Designing a minibinder against a Drosophilinae rhodanese domain-containing protein

The starting design is an 86-residue minibinder with no reliably predicted position on its target, a rhodanese domain-containing protein from Drosophilinae flies. All structures and binding effects here are computed, not measured.

Target: MLLRSCMVALRATSSKVTFHSAVNPQRLTLIPARNLQQRFYSSNSPVIGIVDYDVVKKLPSEPQKLLIDVREPDELKETGQIPSSINIPLGVVSQELATSEQAFKSKYGRDKPKPDTEIIFHCKIGRRSLKAAEAATALGYKKVSNYEGSWLDWAEREGLPK

Starting design: DEEKLKKRIKMELFLELVLEYILIIILFIEILKKNGMKFTSEHRSEYDDFSDERYYEFHDKFKDHEEFMDIFSEIDSEMYKLVLKV

Modelled complex:
Amino acid sequence: MLLRSCMVALRATSSKVTFHSAVNPQRLTLIPARNLQQRFYSSNSPVIGIVDYDVVKKLPSEPQKLLIDVREPDELKETGQIPSSINIPLGVVSQELATSEQAFKSKYGRDKPKPDTEIIFHCKIGRRSLKAAEAATALGYKKVSNYEGSWLDWAEREGLPK
Amino acid sequence: DEEKLKKRIKMELFLELVLEYILIIILFIEILKKNGMKFTSEHRSEYDDFSDERYYEFHDKFKDHEEFMDIFSEIDSEMYKLVLKV
């Protein structure tokens, strides 16, 4: 509600603000864009994998892998969750993965992942889970993947509420 | 040439939409602060819905420009960090 109100108000004012880029096309170059892109990438970060429905569907037979749903609990209450998943909302992923092994096991019923445990994150559409994957990588987890289709893909294939 | 112009126009659209995204979230943060409000679970749900819709919009417009999507993803992450401090 509040964010949509901000968006509506900003768009009402920005319809009067023309981005003055009416430039001579023959003078334009786009060379700097590629150089700027290189500055935004960390060359030392582990690559976040991408997994699909077929990978996630097999997880109940692969208890060594961990599937984390980073949606808010109310979303899971409304739609259900993927059977093999635990729920760690995005806002607390870094905190929860930094807890002791005993606290994690007690809270989630699963062993705290080790640095080499394969961890798969998902959310509704794959956006929040990419952030969670980045957070896990920053904590030193080496085998991190994102289920990009996330709940929408799962629900469509399983015939469940989106 | 024509290909350079098309990319320039796409880049300008991208920058405009990114600026709009940033300003909307800054305005949201300032309104929360001005009213003495914290970023609660209700606000988190609204933020997530808003950001998911914007991510979908950016993907639809810029999926063929991976460099733009990477830049947006980093900005989205930085904006989320800012809103969490409220």
């Amino acid at each position: 509600m509040l964010l949509r109100s901000c968006m509506v108000a900003l768009r009402a004012t920005s319809s009067k603000v023309t981005f003055h880029s009416a430039v001579n096309p023959q003078r334009l170059t786009l060379i700097p864009a590629r150089n700027l892109q290189q500055r935004f990438y960390s060359s030392n970060s582990p690559v976040i994998g991408i997994v699909d429905y077929d990978v996630v569907k097999k997880l109940p037979s692969e208890p060594q892998k961990l599937l984390i749903d980073v949606r808010e609990p109310d979303e899971l209450k409304e739609t259900g969750q993927i059977p093999s998943s635990i729920n760690i909302p995005l806002g607390v992923v870094s905190q929860e993965l930094a807890t002791s092994e005993q606290a994690f096991k007690s809270k989630y019923g699963r062993d705290k992942p080790k640095p080499d445990t394969e961890i798969i994150f998902h959310c509704k559409i794959g956006r929040r889970s990419l952030k969670a994957a980045e957070a896990a990588t920053a904590l030193g987890y080496k085998k991190v993947s994102n289920y990009e289709g996330s709940w929408l893909d799962w629900a469509e294939r399983e015939g469940l509420p989106k | 040439d024509e290909e350079k112009l098309k990319k320039r126009i796409k880049m300008e659209l991208f920058l405009e939409l990114v600026l709009e995204y940033i300003l909307i979230i800054i305005l949201f943060i300032e309104i929360l602060k001005k009213n003495g409000m914290k970023f609660t679970s209700e606000h988190r749900s609204e933020y997530d819905d808003f950001s998911d819709e914007r991510y979908y919009e950016f993907h639809d417009k810029f999926k063929d420009h991976e460099e733009f999507m990477d830049i947006f993803s980093e900005i989205d992450s930085e904006m989320y960090k800012l809103v969490l401090k409220v």

Each mutant is compared with the parent, the best design so far. Residues belong to the binder unless marked as the target's.

What does D60E/K63G do? The modelled interface improves, and this mutant becomes the parent. The binder now settles into place, yet neither E60 in helix 2 nor G63 in the following loop touches the target consistently. Glycine might ease the turn, but the contacts explain nothing, and neither edit can be credited alone.

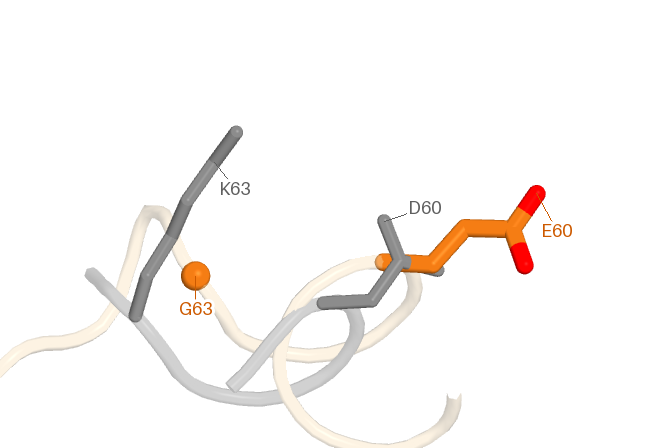
K63G and D60E have no target residue near enough to draw; close-ups show old side chains in gray, new ones in orange and target residues in blue. These views use one predicted model apiece and draw its polar contacts as dashes; a bond that most other predictions lack is treated as absent in the text.

How does F50Y/Y56L fare in helix 2? It is predicted to be very harmful and is dropped. In the parent, F50 rests against target L3 and Y56 against target I125; the mutant has no dependable placement. Adding a hydroxyl at one greasy contact or removing a ring from the other could be responsible.

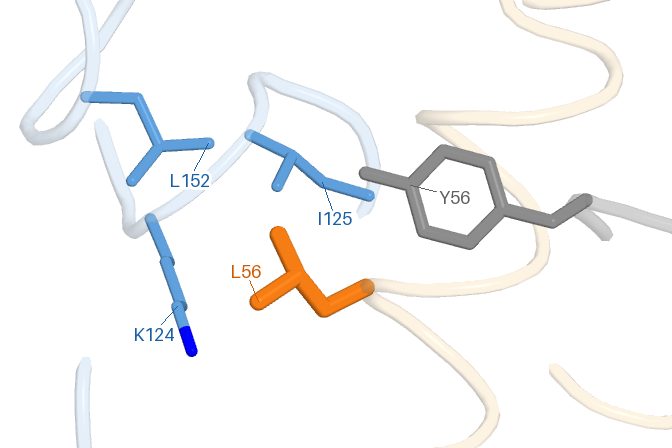
Y56L is overlaid on the parent's pose, near target K124, I125 and L152.

What about T40D, in a loop? It is predicted to impair binding severely, so threonine stays. T40 has no regular partner on the target, yet with aspartate the binder's position becomes uncertain. The contacts do not say why.

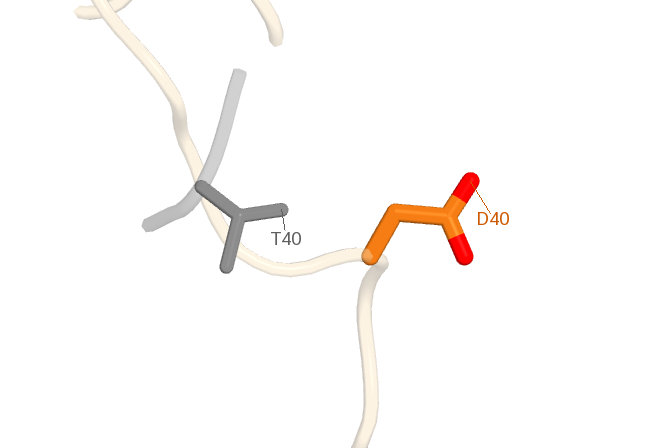
T40D is overlaid on the parent's pose, with no target residue near enough to draw.

What happens with S73D in helix 3? It is predicted to be harmless but no real help, and the parent stands. The serine makes no lasting contact, whereas the aspartate forms a salt bridge with target R34 and leans on target L36. The cost of taking a charge out of water may offset the new pairing.

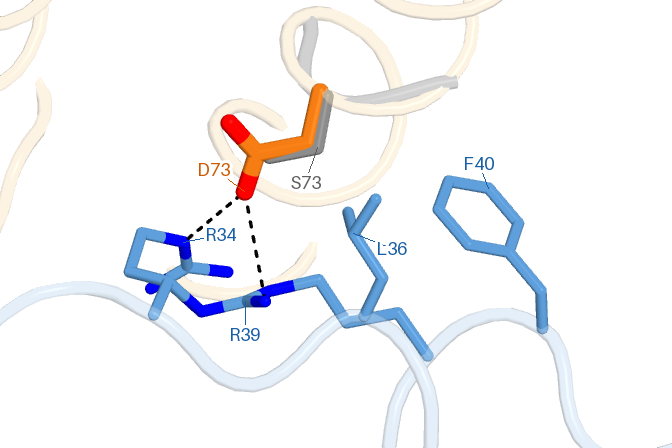
S73D is shown in the mutant's pose, with target R34, L36, R39 and F40.

How does helix 1 respond to E16S/F28W? The modelled interface deteriorates sharply, and both edits are discarded. E16 has no consistent contact, while F28 nestles against target L2 and L3. Tryptophan may be too bulky there, though the serine could also contribute to the loss of a clear pose.

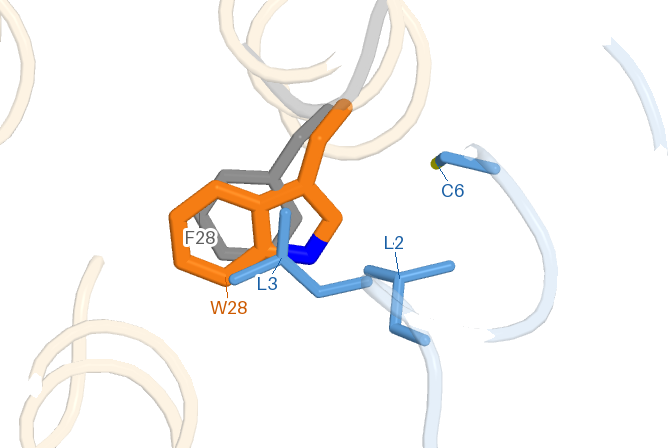
F28W is overlaid on the parent's pose, beside target L2, L3 and C6.

What is the effect of I24W/E46Q? This mutant is expected to be a much weaker binder and is set aside. I24 in helix 1 fits against target C6, M7 and L10, while E46 in helix 2 hydrogen-bonds to the backbone of target M1, L2 and L3. The mutant cannot be placed reliably. Tryptophan may crowd the target helix, or neutral glutamine may suit its positively polarized N-terminal end less well.

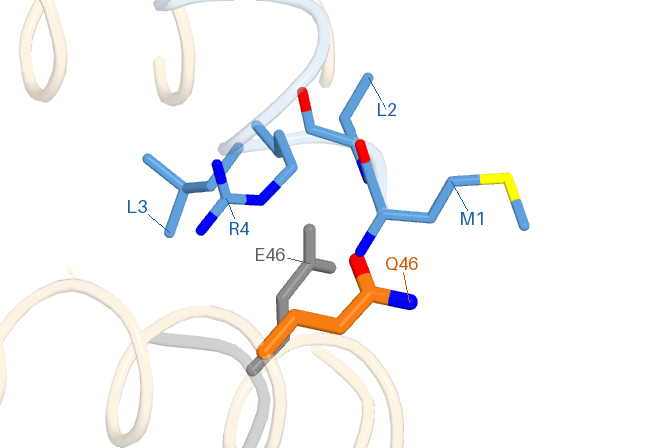
E46Q is overlaid on the parent's pose, next to target M1, L2, L3 and R4.

Where does L17M/D48Y lead? It is predicted to be helpful and becomes the parent. D48 in helix 2 forms a salt bridge with target R128 but sits near the like charge of target E72. Y48 instead lies against both, and against target L90, plausibly trading repulsion for broad contact. In helix 1, M17 just grazes target F19, where leucine had no regular contact. Elsewhere, D49 gains a salt bridge with target K124 while nearing target E75, Y55 meets target I31, and L23 leaves target L10. The two edits' shares cannot be separated.

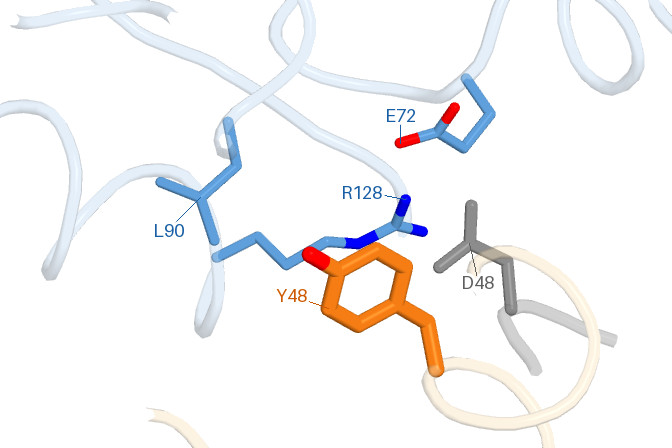
D48Y is shown with target E72, L90 and R128.

What comes of I75V/Y80F in helix 3? The pair is predicted to be strongly harmful and is not kept. I75 makes no stable target contact, and Y80 lies along target L90 and K131. Phenylalanine keeps the ring, so these contacts do not readily explain why the pose becomes uncertain. The missing hydroxyl or looser packing within the binder might matter.

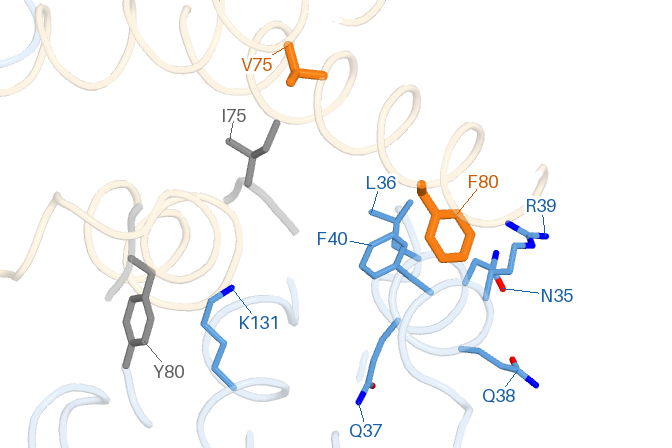
Y80F and I75V are overlaid on the parent's pose, with target N35 through F40 and K131.

How does E66F, also in helix 3, compare? The modelled interface deteriorates badly, so glutamate remains. E66 forms a salt bridge with target R39, which an uncharged ring cannot supply. Losing that pairing may be why the mutant finds no clear position.

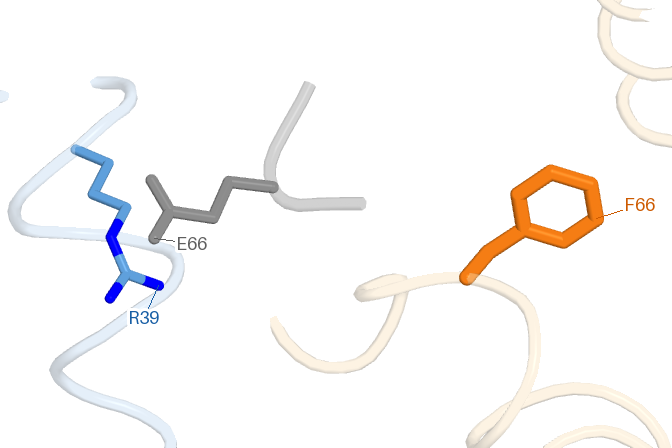
E66F is overlaid on the parent's pose, beside target R39.

What does E20A do in helix 1? It is predicted to impair binding greatly and is dropped. E20 pairs with the positive charge of target R11 and touches target F19. Alanine has neither the charge nor the reach, a likely reason that the placement becomes unreliable.

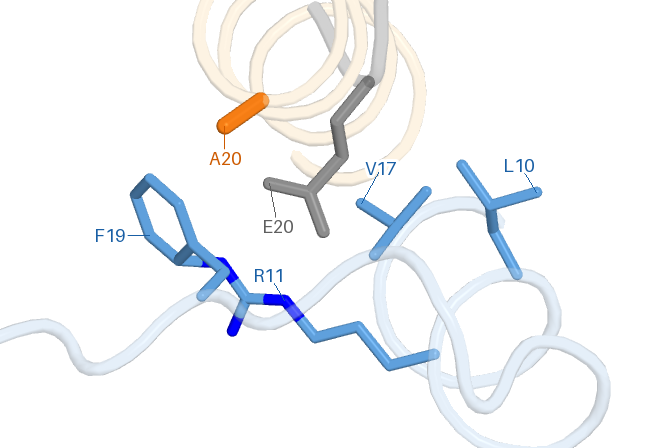
E20A is overlaid on the parent's pose, near target L10, R11, V17 and F19.

How does H59D/D70N turn out? A far weaker binder is expected, and the parent is retained. H59 in helix 2 rests on target I31, and D70 in helix 3 on target R39. The mutant, which has no well-defined pose, puts a charge by a hydrophobic side chain and removes one beside an arginine. Either could be costly.

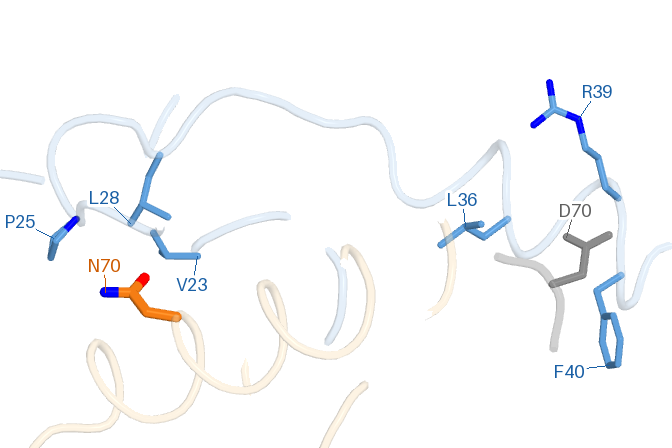
D70N is overlaid on the parent's pose, with target V23, P25, L28, L36, R39 and F40.

And S51N/E66A? It is predicted to be highly harmful and is discarded. S51 in helix 2 hydrogen-bonds to target R127 through both backbone and side chain, an arrangement that the larger asparagine may disturb. Alanine, like phenylalanine earlier, cannot pair with target R39, so either edit might account for the uncertain placement.

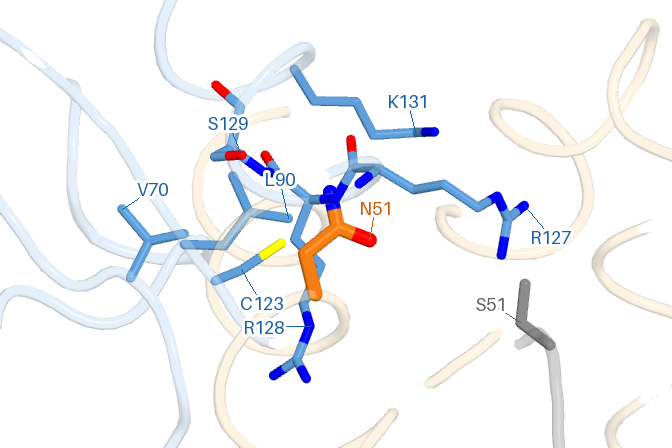
S51N is overlaid on the parent's pose, with target residues including R127, R128 and K131.

What follows from E74L in helix 3? It is predicted to improve binding greatly and gives the new parent. The glutamate has no persistent contact, but leucine settles against target L36, probably burying hydrophobic surface. Other contacts shift too: I24 moves from target C6 to target L3, Y55 leaves target L36 and hydrogen-bonds to the backbone of target P32, E57 reaches target H20, and D76 loses its salt bridge with target K131.

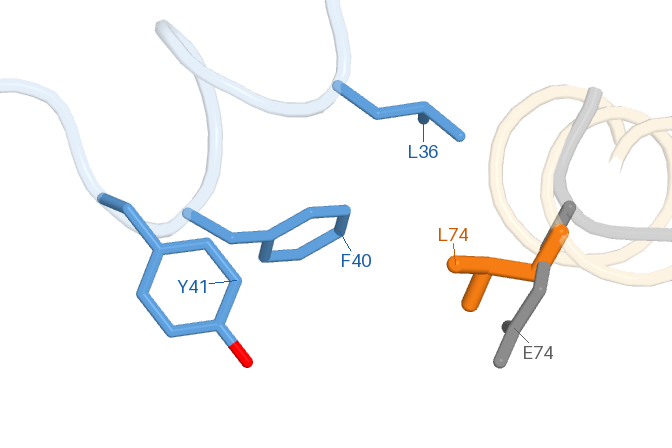
E74L is shown with target L36, F40 and Y41.

How does L74K behave at the same site? The modelled interface deteriorates markedly, so leucine stays. Lysine gives up the contact with target L36. Several of the earlier shifts reverse, and E66 loses a salt bridge with target R34. Since glutamate and lysine both trail leucine, hydrophobic character seems to count here rather than either charge.

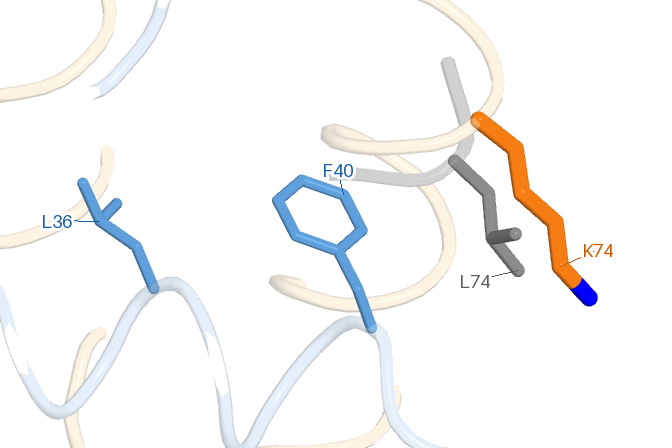
L74K is shown with target L36 and F40.

What does I24V/E66D bring? It is expected to be a weaker binder and is not adopted. V24 keeps isoleucine's contacts with target L3, M7 and L10 and adds target C6, though perhaps less snugly. D66 still pairs with target R39 but, being shorter than glutamate, apparently cannot also reach target R34. Either shortening could explain the decline.

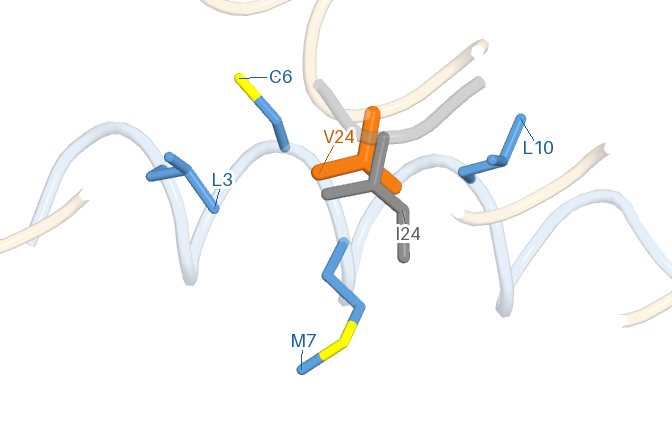
I24V is shown with target L3, C6, M7 and L10.

The best design overall carries L17M/D48Y/D60E/K63G/E74L. It is expected to be a far stronger binder than the starting design, and its interface is confidently predicted.

Final design: DEEKLKKRIKMELFLEMVLEYILIIILFIEILKKNGMKFTSEHRSEYYDFSDERYYEFHEKFGDHEEFMDIFSLIDSEMYKLVLKV

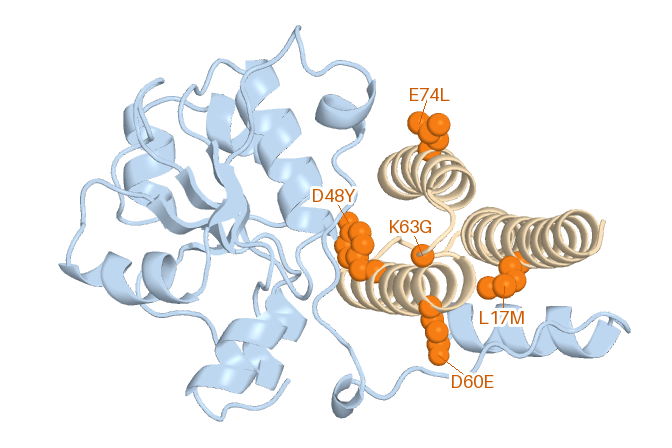
The final complex shows the target in pale blue, the binder in pale orange and side chains that differ from the start as orange spheres.

Against this target, the predictions favor hydrophobic side chains at 24, 28 and 50, covering target L2, L3, M7 and L10, with E46 meeting the backbone at that helix's start. They favor tyrosines at 48 and 80 near target L90 and at 56 against target I125, and a small hydrogen-bonding S51 at target R127. Many of these preferences rest on paired edits. Single edits give clearer support for leucine at 74 against target L36, glutamate at 20 for target R11, and glutamate at 66, which joins D70 in pairing with target R34 and R39.

The predictions argue against a charge at 74, loss of the acid at 20 or 66, aspartate at 40 and, less certainly, tryptophan at 24 or 28. An added salt bridge, as at 73, need not bring a predicted gain.